Designing an antibody Fv against a Dabb family protein

The site on this Dabb family protein from Oceanospirillaceae poses a problem of mixed chemistry. Its helices and neighbouring strand set acidic and basic side chains beside small nonpolar patches, so an antibody must accommodate both charges while finding surface to pack against. All structures and outcomes here are model predictions, and experiments might show something different.

Target sequence: MLQHYITLKFKEGTPEAHRDEFCRRMLALQESIDEVKEIQIGRDIVNEARSWHLLIKLVVADIDSLKRYQAHPEHQALIAFNGPYVDVIGVVDFNNFI

Starting Fv: VH: QVQLKESGPGLVAPSQSLSITCTVSGFSPTSPRDHWVRQPPGKGLEWLGVIFDNGNTLYNSALMSRVSISKDNSKSQVFLKMKSLQTDDTAMYYCARRLVGEDGTTHGLQYWGQGTSVTVSS VL: QAVVTQESALTTSPGETVTLTCRSSTGAIMDYHQPNWVQEKPDHLFTGLIGGTSNRSPGVPARFSGSLIGDKAALTITGAQTEDEAIYFCALLYAADRVFGGGTKLTVL

Computed backbone of the complex, before any changes:
């Protein structure tokens, strides 16, 4: 299984309601996109200058599945919904934890 | 072969809370997703929410301030809690299980319980 | 709020092919709306027939098939049986909300 981990930081002043709706829609991709095996979302609680706001775990079968996921219309719609509020995104892709 | 059975209070007074237990038996070979759905008398179905295998939940956006779904995997039970009940919350309440195949094939809400009747009345 | 619309009632005869439809107020139904078809028989007996547009659940008779036709989702019963007399609901996923249609009562005479 391929582990697709995303770190996300929202722009300053992003409403809490938007952040909550993004998390709802992100979790719902488990229902709308067959390639998605699992999604988990962690919200940061420490809030330091170097802190991200969210950590998102997404599990897919392989790299080809990741590419189909990324091209999927519901993923693209989520990107369009969230994009105006995104400051920074980080990504790590791997098969196994060490 | 999966079987679901709801157990609830039957009668609830207005403004009180509702708790319903769904007991699941039988084999579930993949990551199950358990939904709650209700049907008011003489009306259609209303989706309340879902709990995923990992414990994450999604709720009907119109009801999410009042709805909570949880589970206890050791007892094969899924729980619905609703607060601040009113008479229009009177309905049959169902749990339903959706299975996702190991190949990623999604099936419908395949297995349903028999439902439990909840009446909200003083 | 999205509205899911179904025929209120349809009548067919044993052996005939009947198609039930599901329409979205938001436009064309796509696979990512995850069309689901559920059958309700007397005494609140619910069974899931179809998920993911066309994926028949195990044990569902082969005469039931799901598809997208034009802008709608469809449930087709090829060679209807008298035991197929029931109420049929479709459900669609709109981002994070699942919405049921009003149901179609199918009469088999």
């Amino acid at each position: 299984m391929l582990q697709h981990y995303i770190t996300l930081k929202f722009k300053e002043g992003t409403p809490e309601a938007h952040r909550d709706e993004f998390c709802r829609r992100m979790l719902a991709l488990q229902e709308s996109i067959d390639e998605v095996k699992e999604i988990q979302i962690g919200r940061d609680i420490v809030n330091e200058a170097r802190s991200w706001h969210l950590l998102i775990k997404l599990v897919v079968a392989d790299i080809d599945s990741l590419k189909r996921y990324q091209a999927h219309p519901e993923h693209q719609a989520l990107i369009a919904f969230n994009g105006p509020y995104v400051d920074v995104i980080g990504v790590v892709d791997f098969n196994n934890f060490i | 072969q999966v079987q679901l059975k709801e157990s609830g209070p039957g009668l609830v007074a207005p403004s009180q809370s509702l708790s319903i237990t769904c007991t699941v038996s039988g084999f579930s070979p993949t990551s199950p997703r358990d939904h709650w759905v209700r049907q008011p008398p003489g009306k259609g179905l209303e989706w309340l929410g879902v709990i995923f295998d990992n414990g994450n939940t999604l709720y009907n956006s119109a009801l999410m301030s009042r709805v909570s779904i949880s589970k206890d995997n050791s007892k094969s039970q899924v729980f619905l809690k609703m607060k601040s009940l009113q008479t229009d919350d009177t309905a049959m309440y169902y749990c339903a299980r959706r299975l996702v195949g190991e190949d990623g094939t999604t099936h419908g809400l395949q297995y349903w319980g028999q439902g439990t009747s909840v009446t909200v009345s003083s | 709020q999205a509205v899911v619309t179904q025929e209120s009632a349809l009548t067919t005869s044993p052996g005939e092919t009947v198609t039930l439809t599901c329409r979205s107020s938001t436009g064309a139904i796509m696979d990512y709306h995850q069309p689901n078809w559920v059958q309700e028989k007397p005494d609140h007996l619910f069974t899931g027939l179809i998920g993911g547009t066309s994926n028949r659940s195990p044990g569902v008779p082969a005469r039931f098939s799901g598809s997208l036709i034009g802008d709608k989702a469809a449930l087709t019963i090829t060679g209807a049986q008298t035991e197929d007399e029931a109420i049929y609901f479709c459900a669609l996923l709109y981002a994070a909300d699942r919405v049921f249609g009003g149901g179609t009562k199918l009469t088999v005479l």

Numbering runs sequentially along each chain, without an antibody numbering scheme. Binder residues are marked VH or VL, and all others belong to the target. Each design is made from, and compared with, the incumbent, the best design so far.

1. Q: Is the VH G104R design a stronger or weaker binder than the incumbent? A: Neither, it is predicted to be about on par. In CDR-H3, VH Gly104 only grazes Asp34 and Lys37. Arginine hydrogen-bonds to the Val36 backbone and packs against Lys37, but the neighbouring positive charges may cancel that benefit. The starting design stays.

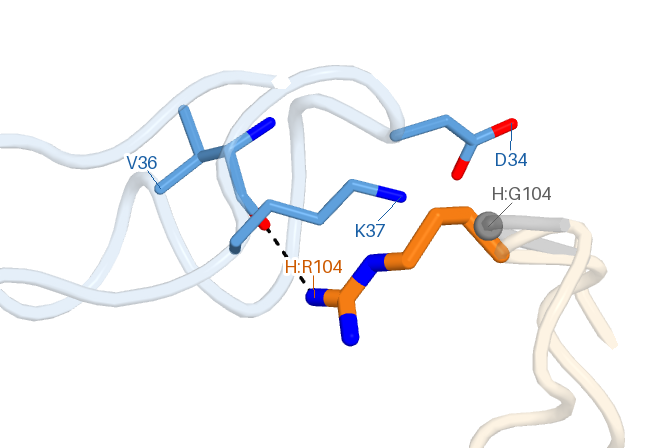
VH G104R near Asp34, Val36 and Lys37, with the old side chain gray, the new one orange and target residues blue. The close-ups each come from a single predicted structure, whose polar contacts are dashed; the text goes by what most predictions agree on, which may be fewer bonds.

2. Q: Does VH L58V rate as positive, negative or null for affinity? A: Positive, by prediction. In CDR-H2, VH Leu58 lies against Arg24, Leu27 and Ala28, while valine keeps just Leu27 and Ala28. A compact branched side chain may fit this nonpolar patch more comfortably, although the contacts alone do not explain the gain. This design becomes the incumbent.

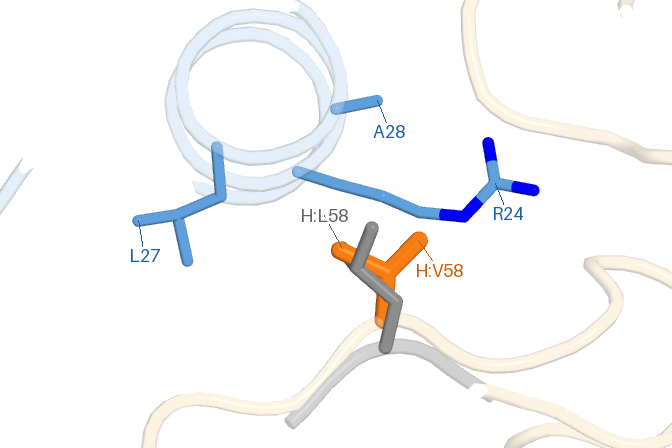
VH L58V with Arg24, Leu27 and Ala28.

3. Q: Should VH V58A with VH T106Y be a worry for binding? A: Yes, binding is predicted to worsen greatly. No reliable bound arrangement emerges. Alanine offers less surface than VH Val58 to Leu27 and Ala28, and a bulky tyrosine displaces the CDR-H3 threonine that hydrogen-bonds to Asp34. Either could be responsible, and both are dropped.

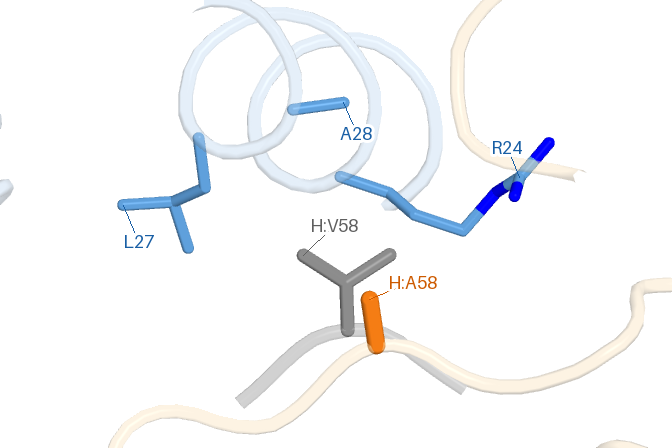
VH V58A with Arg24, Leu27 and Ala28.

4. Q: What effect does VH H107R have on affinity? A: None is discernible in the prediction. Neither histidine nor arginine at this CDR-H3 position keeps in touch with the target, so the added charge has no evident partner. The incumbent stands.

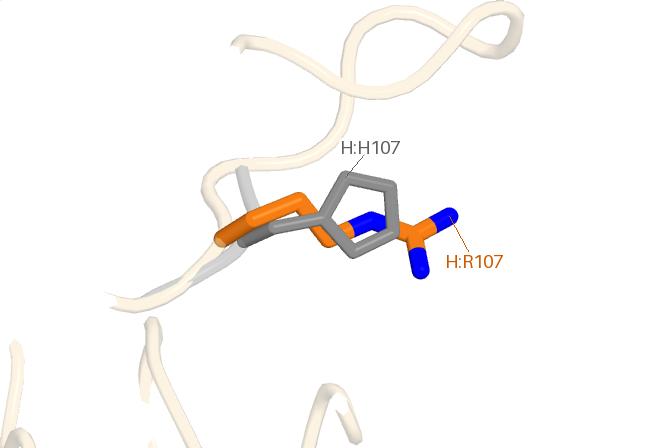
VH H107R, with no target residue near enough to draw.

5. Q: Is VH G104N with VL A95L beneficial, detrimental or neutral? A: Detrimental to predicted binding. VH Asn104 adds a hydrogen bond to the Asp34 backbone, and VL Leu95 in CDR-L3 rests on Arg25 as alanine does. The contacts leave the loss unexplained, and neither replacement is kept.

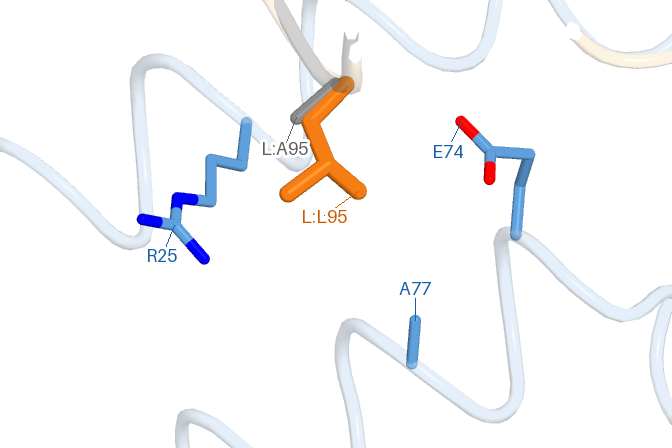
VL A95L with Arg25, Glu74 and Ala77.

6. Q: Does VL Y32K with VL L93E raise, lower or preserve binding? A: It lowers predicted binding sharply. In CDR-L1, VL Tyr32 covers His72, Pro73 and Glu74, whereas lysine packs only on Glu74. In CDR-L3, VL Glu93 trades leucine's packing on Glu31 and Ser32 for a hydrogen bond to Ser32, and may be repelled by nearby Glu74. The salt bridge from VH Arg33 to Glu31 also disappears, as does VH Met64's contact with Arg24. The pair is discarded.

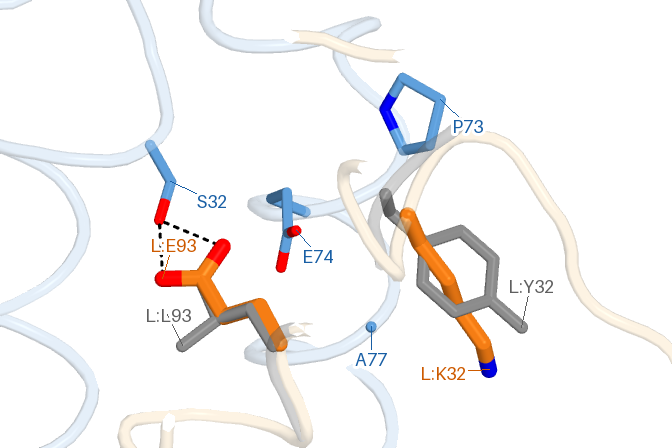
VL Y32K and L93E with Ser32, Pro73, Glu74 and Ala77, the old binder laid onto the new pose.

7. Q: Does VH F52L with VL L93W make a stronger or weaker binder? A: Weaker, as modelled. VH Leu52 in CDR-H2 still meets Gln30 and Glu31, and VL Trp93 still meets Glu31 and Ser32. Hydrogen bonds form from VH Asp53 to Gln30 and from the VL Ala96 backbone to Arg24, but VH Asn54 loses its bond to Glu38. The altered shapes may shift the fit, and the incumbent remains.

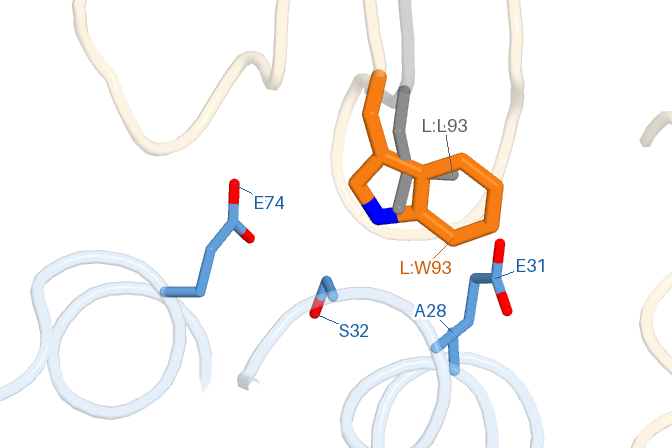
VL L93W with Ala28, Glu31, Ser32 and Glu74.

8. Q: Is VH H35S with VL D97Q positive, negative or null for affinity? A: Most likely strongly negative. VH His35 in CDR-H1 hydrogen-bonds to Glu31, which the shorter serine fails to reach. VL Asp97 in CDR-L3 forms a salt bridge with Arg24, which neutral glutamine merely brushes. VH Asn54 also loses its bond to Glu38, and VL Gln34 its packing on Ser32. Stripping partners from charged residues plausibly explains the fall, and the pair is rejected.

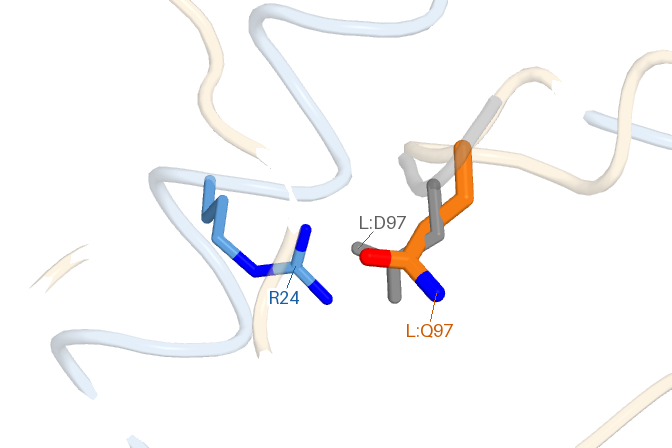
VL D97Q with Arg24.

9. Q: Is there cause for concern in VH N56S with VL Q34N? A: No, the pair is predicted to enhance binding. In CDR-H2, VH Asn56 touches Leu27 and bonds to the Ile39 backbone, while serine bonds to Gln30 instead. In CDR-L1, VL Gln34 packs on Ser32 and bonds to its backbone, while asparagine only skims Glu31. VH Met64 leaves Arg24, but VH Asn54 gains packing on Glu38 and Gln40, so the shorter side chains may let CDR-H2 settle against the strand. Both replacements enter the new incumbent.

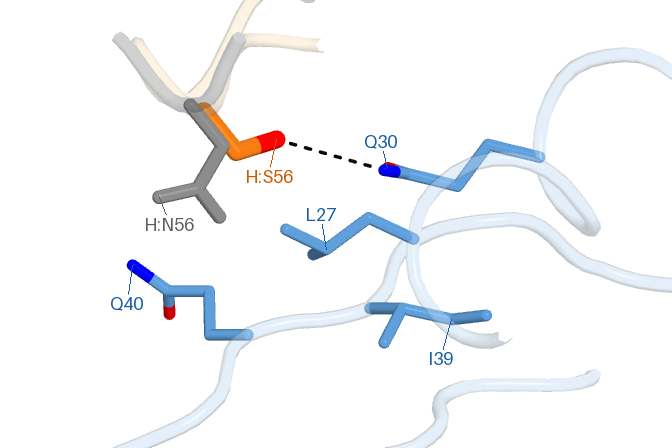
VH N56S with Leu27, Gln30, Ile39 and Gln40.

10. Q: How does VH R98E with VL A95G affect affinity? A: Predicted affinity decreases steeply. The complex cannot be placed with confidence. VH Arg98 in CDR-H3 forms a salt bridge with Glu31, so reversing its charge probably turns attraction into repulsion. Glycine also removes the methyl group that VL Ala95 sets against Arg25. Their shares are unknown, and neither is kept.

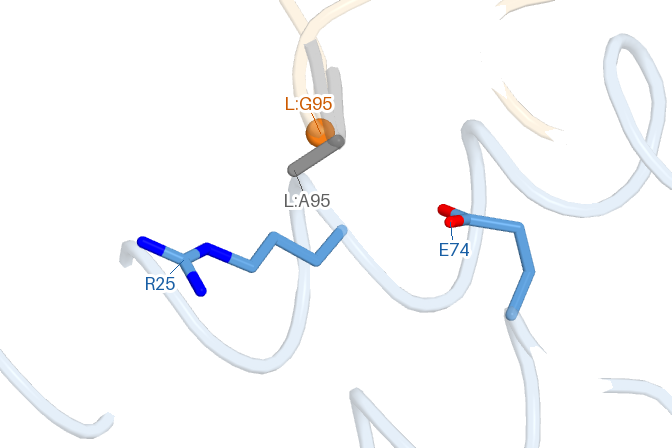
VL A95G with Arg25 and Glu74, the variant laid onto the earlier design's pose.

11. Q: Which label suits VL Y32G with VL N34D: beneficial, detrimental or neutral? A: Beneficial, in the prediction. VL Gly32 gives up tyrosine's packing on Pro73 and Glu74, leaving only glancing contacts, and VL Asp34 puts a like charge near Glu31, which asparagine only skims. The VL Ala96 backbone gains a bond to Arg24, while VH Val58 loses Ala28 and VH Thr106 its bond to Asp34. These contacts do not account for the improvement, though removing the ring may let the light chain seat better. This design takes over as incumbent.

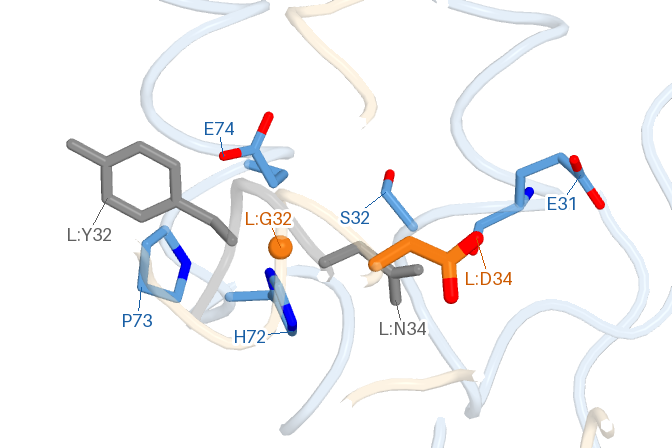
VL Y32G and N34D with Glu31, Ser32, His72, Pro73 and Glu74.

12. Q: Does VH L99D with VH H107R raise, lower or preserve binding? A: It preserves modelled binding. Neither CDR-H3 position makes lasting contact with the target before or after, which probably explains the tolerance. VH Val58 regains Ala28, but the incumbent stays.

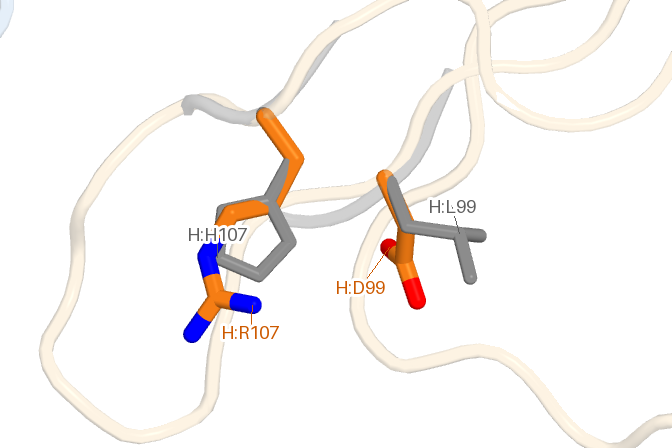
VH L99D and H107R, with no target residue near enough to draw.

13. Q: Is the design with VH R33H and VH H107R stronger or weaker than the incumbent? A: Neither, it is computed to be about level. VH Arg33 in CDR-H1 forms a salt bridge with Glu31 and bonds to the Gln30 backbone. Histidine packs on Glu31 and hydrogen-bonds to it, apparently an adequate substitute, while VH Arg107 stays unengaged. VH Thr106 regains Asp34, but VH Ser56 slips off Leu27 and VL Leu93 off Glu31 and Ser32. Nothing is carried forward.

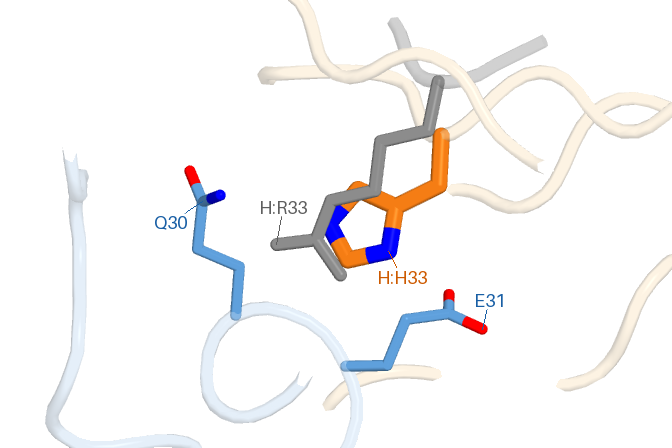
VH R33H with Gln30 and Glu31.

14. Q: How does VH N54H with VH R98H rate for affinity? A: Heavily negative, most likely. VH Asn54 in CDR-H2 bonds to Glu38 and the Ile39 backbone, and VH Arg98 pairs with Glu31. With both replaced, the antibody binds in a different modelled orientation, where VH His54 meets Gly83 and Val86 and VH His98 has no steady partner. The original residues probably help hold the Fv in register, and both are retained.

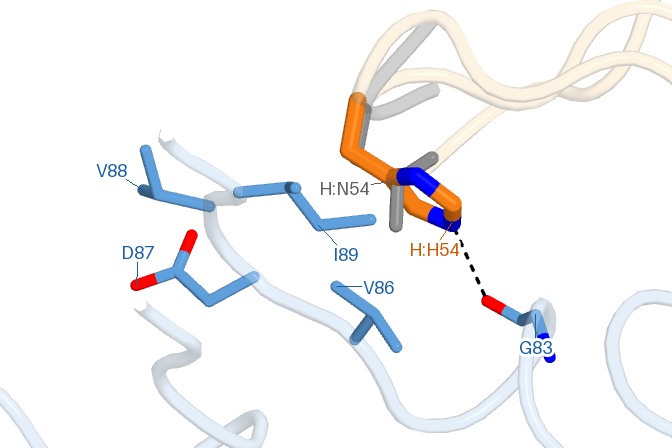
VH N54H with Gly83, Val86, Asp87, Val88 and Ile89, the old binder laid onto the new pose.

15. Q: Should VH H107R alone be a worry in the present incumbent? A: No, it seems to leave predicted binding alone. Like histidine, arginine finds no stable target contact. VH Thr106 recovers its bond to Asp34 without evident benefit, and the incumbent holds.

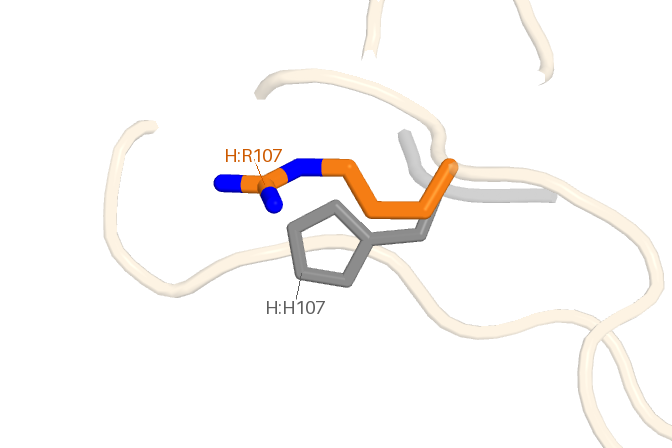
VH H107R, with no target residue within drawing range.

16. Q: What does VH G104S do to affinity? A: It has no discernible computed effect. Serine hydrogen-bonds to Lys37, which glycine only grazes. Such a peripheral bond may be worth little more than the bonds to water it displaces. The glycine stays.

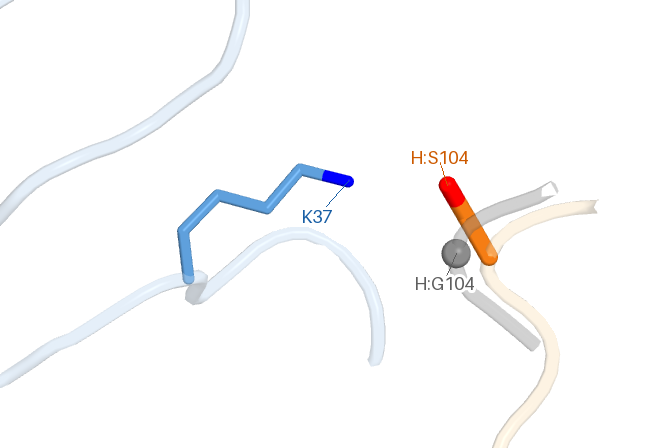
VH G104S with Lys37.

17. Q: Is VH F52Y with VL A96M beneficial, detrimental or neutral? A: Severely detrimental, by prediction. No trustworthy complex results. VH Phe52 lies against Gln30 and Glu31, and VL Ala96 in CDR-L3 nestles against Arg24 and Arg25. The added hydroxyl or the longer methionine could crowd these contacts, and both are dropped.

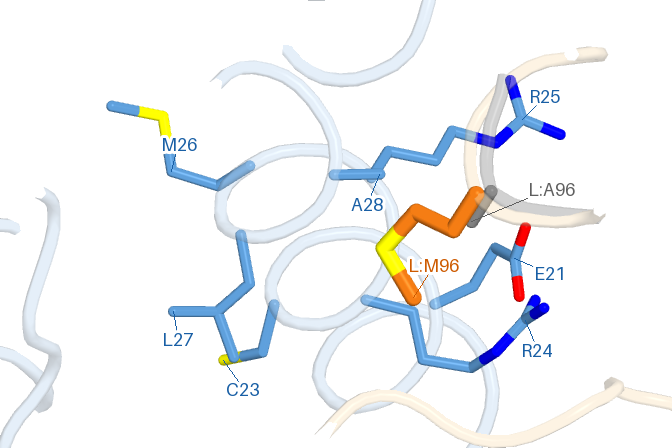
VL A96M with Glu21 and the stretch from Cys23 to Ala28, the variant laid onto the earlier design's pose.

Design 11 is the best overall, with a confidently modelled interface and predicted binding far better than at the start. It carries VH N56S and L58V, and VL Y32G and Q34D, the last by way of asparagine.

Final Fv: VH: QVQLKESGPGLVAPSQSLSITCTVSGFSPTSPRDHWVRQPPGKGLEWLGVIFDNGSTVYNSALMSRVSISKDNSKSQVFLKMKSLQTDDTAMYYCARRLVGEDGTTHGLQYWGQGTSVTVSS VL: QAVVTQESALTTSPGETVTLTCRSSTGAIMDGHDPNWVQEKPDHLFTGLIGGTSNRSPGVPARFSGSLIGDKAALTITGAQTEDEAIYFCALLYAADRVFGGGTKLTVL

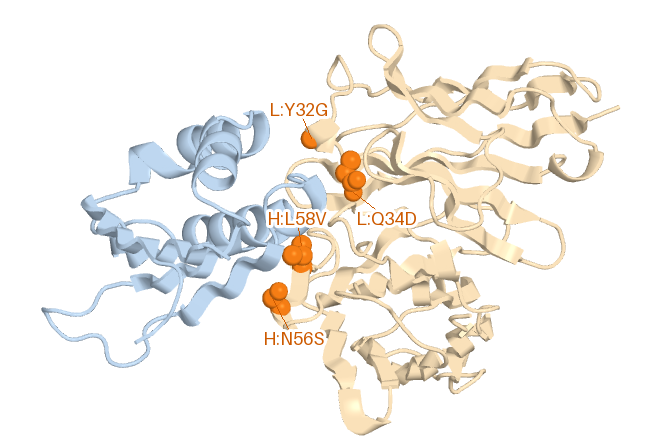
The whole final complex, target pale blue and binder pale orange, with side chains that differ from the start as orange spheres.

The predictions favor surrounding Glu31 with positive charges and hydrogen-bond donors: VH Arg98, VL Arg98, VH His35 and VH Arg33, where histidine also serves. They favor an acidic VL Asp97 opposite Arg24, small alanines at VL 95 and 96 against the Arg24 and Arg25 stretch, and the amide of VH Asn54 at Glu38 and Ile39. Packing comes from aromatic VH Phe52 on Gln30 and Glu31, aliphatic VL Leu93 on Glu31 and Ser32, and compact VH Val58 and Ser56 on Leu27. Glycine and aspartate at VL 32 and 34 are favored as a pair.

The predictions argue against removing the partners of Glu31 and Arg24, enlarging the CDR-L3 alanines, or putting charge or extra bulk at VL 93, although these warnings all come from paired replacements. The changes tried at VH 99, 104 and 107 bring no predicted gain.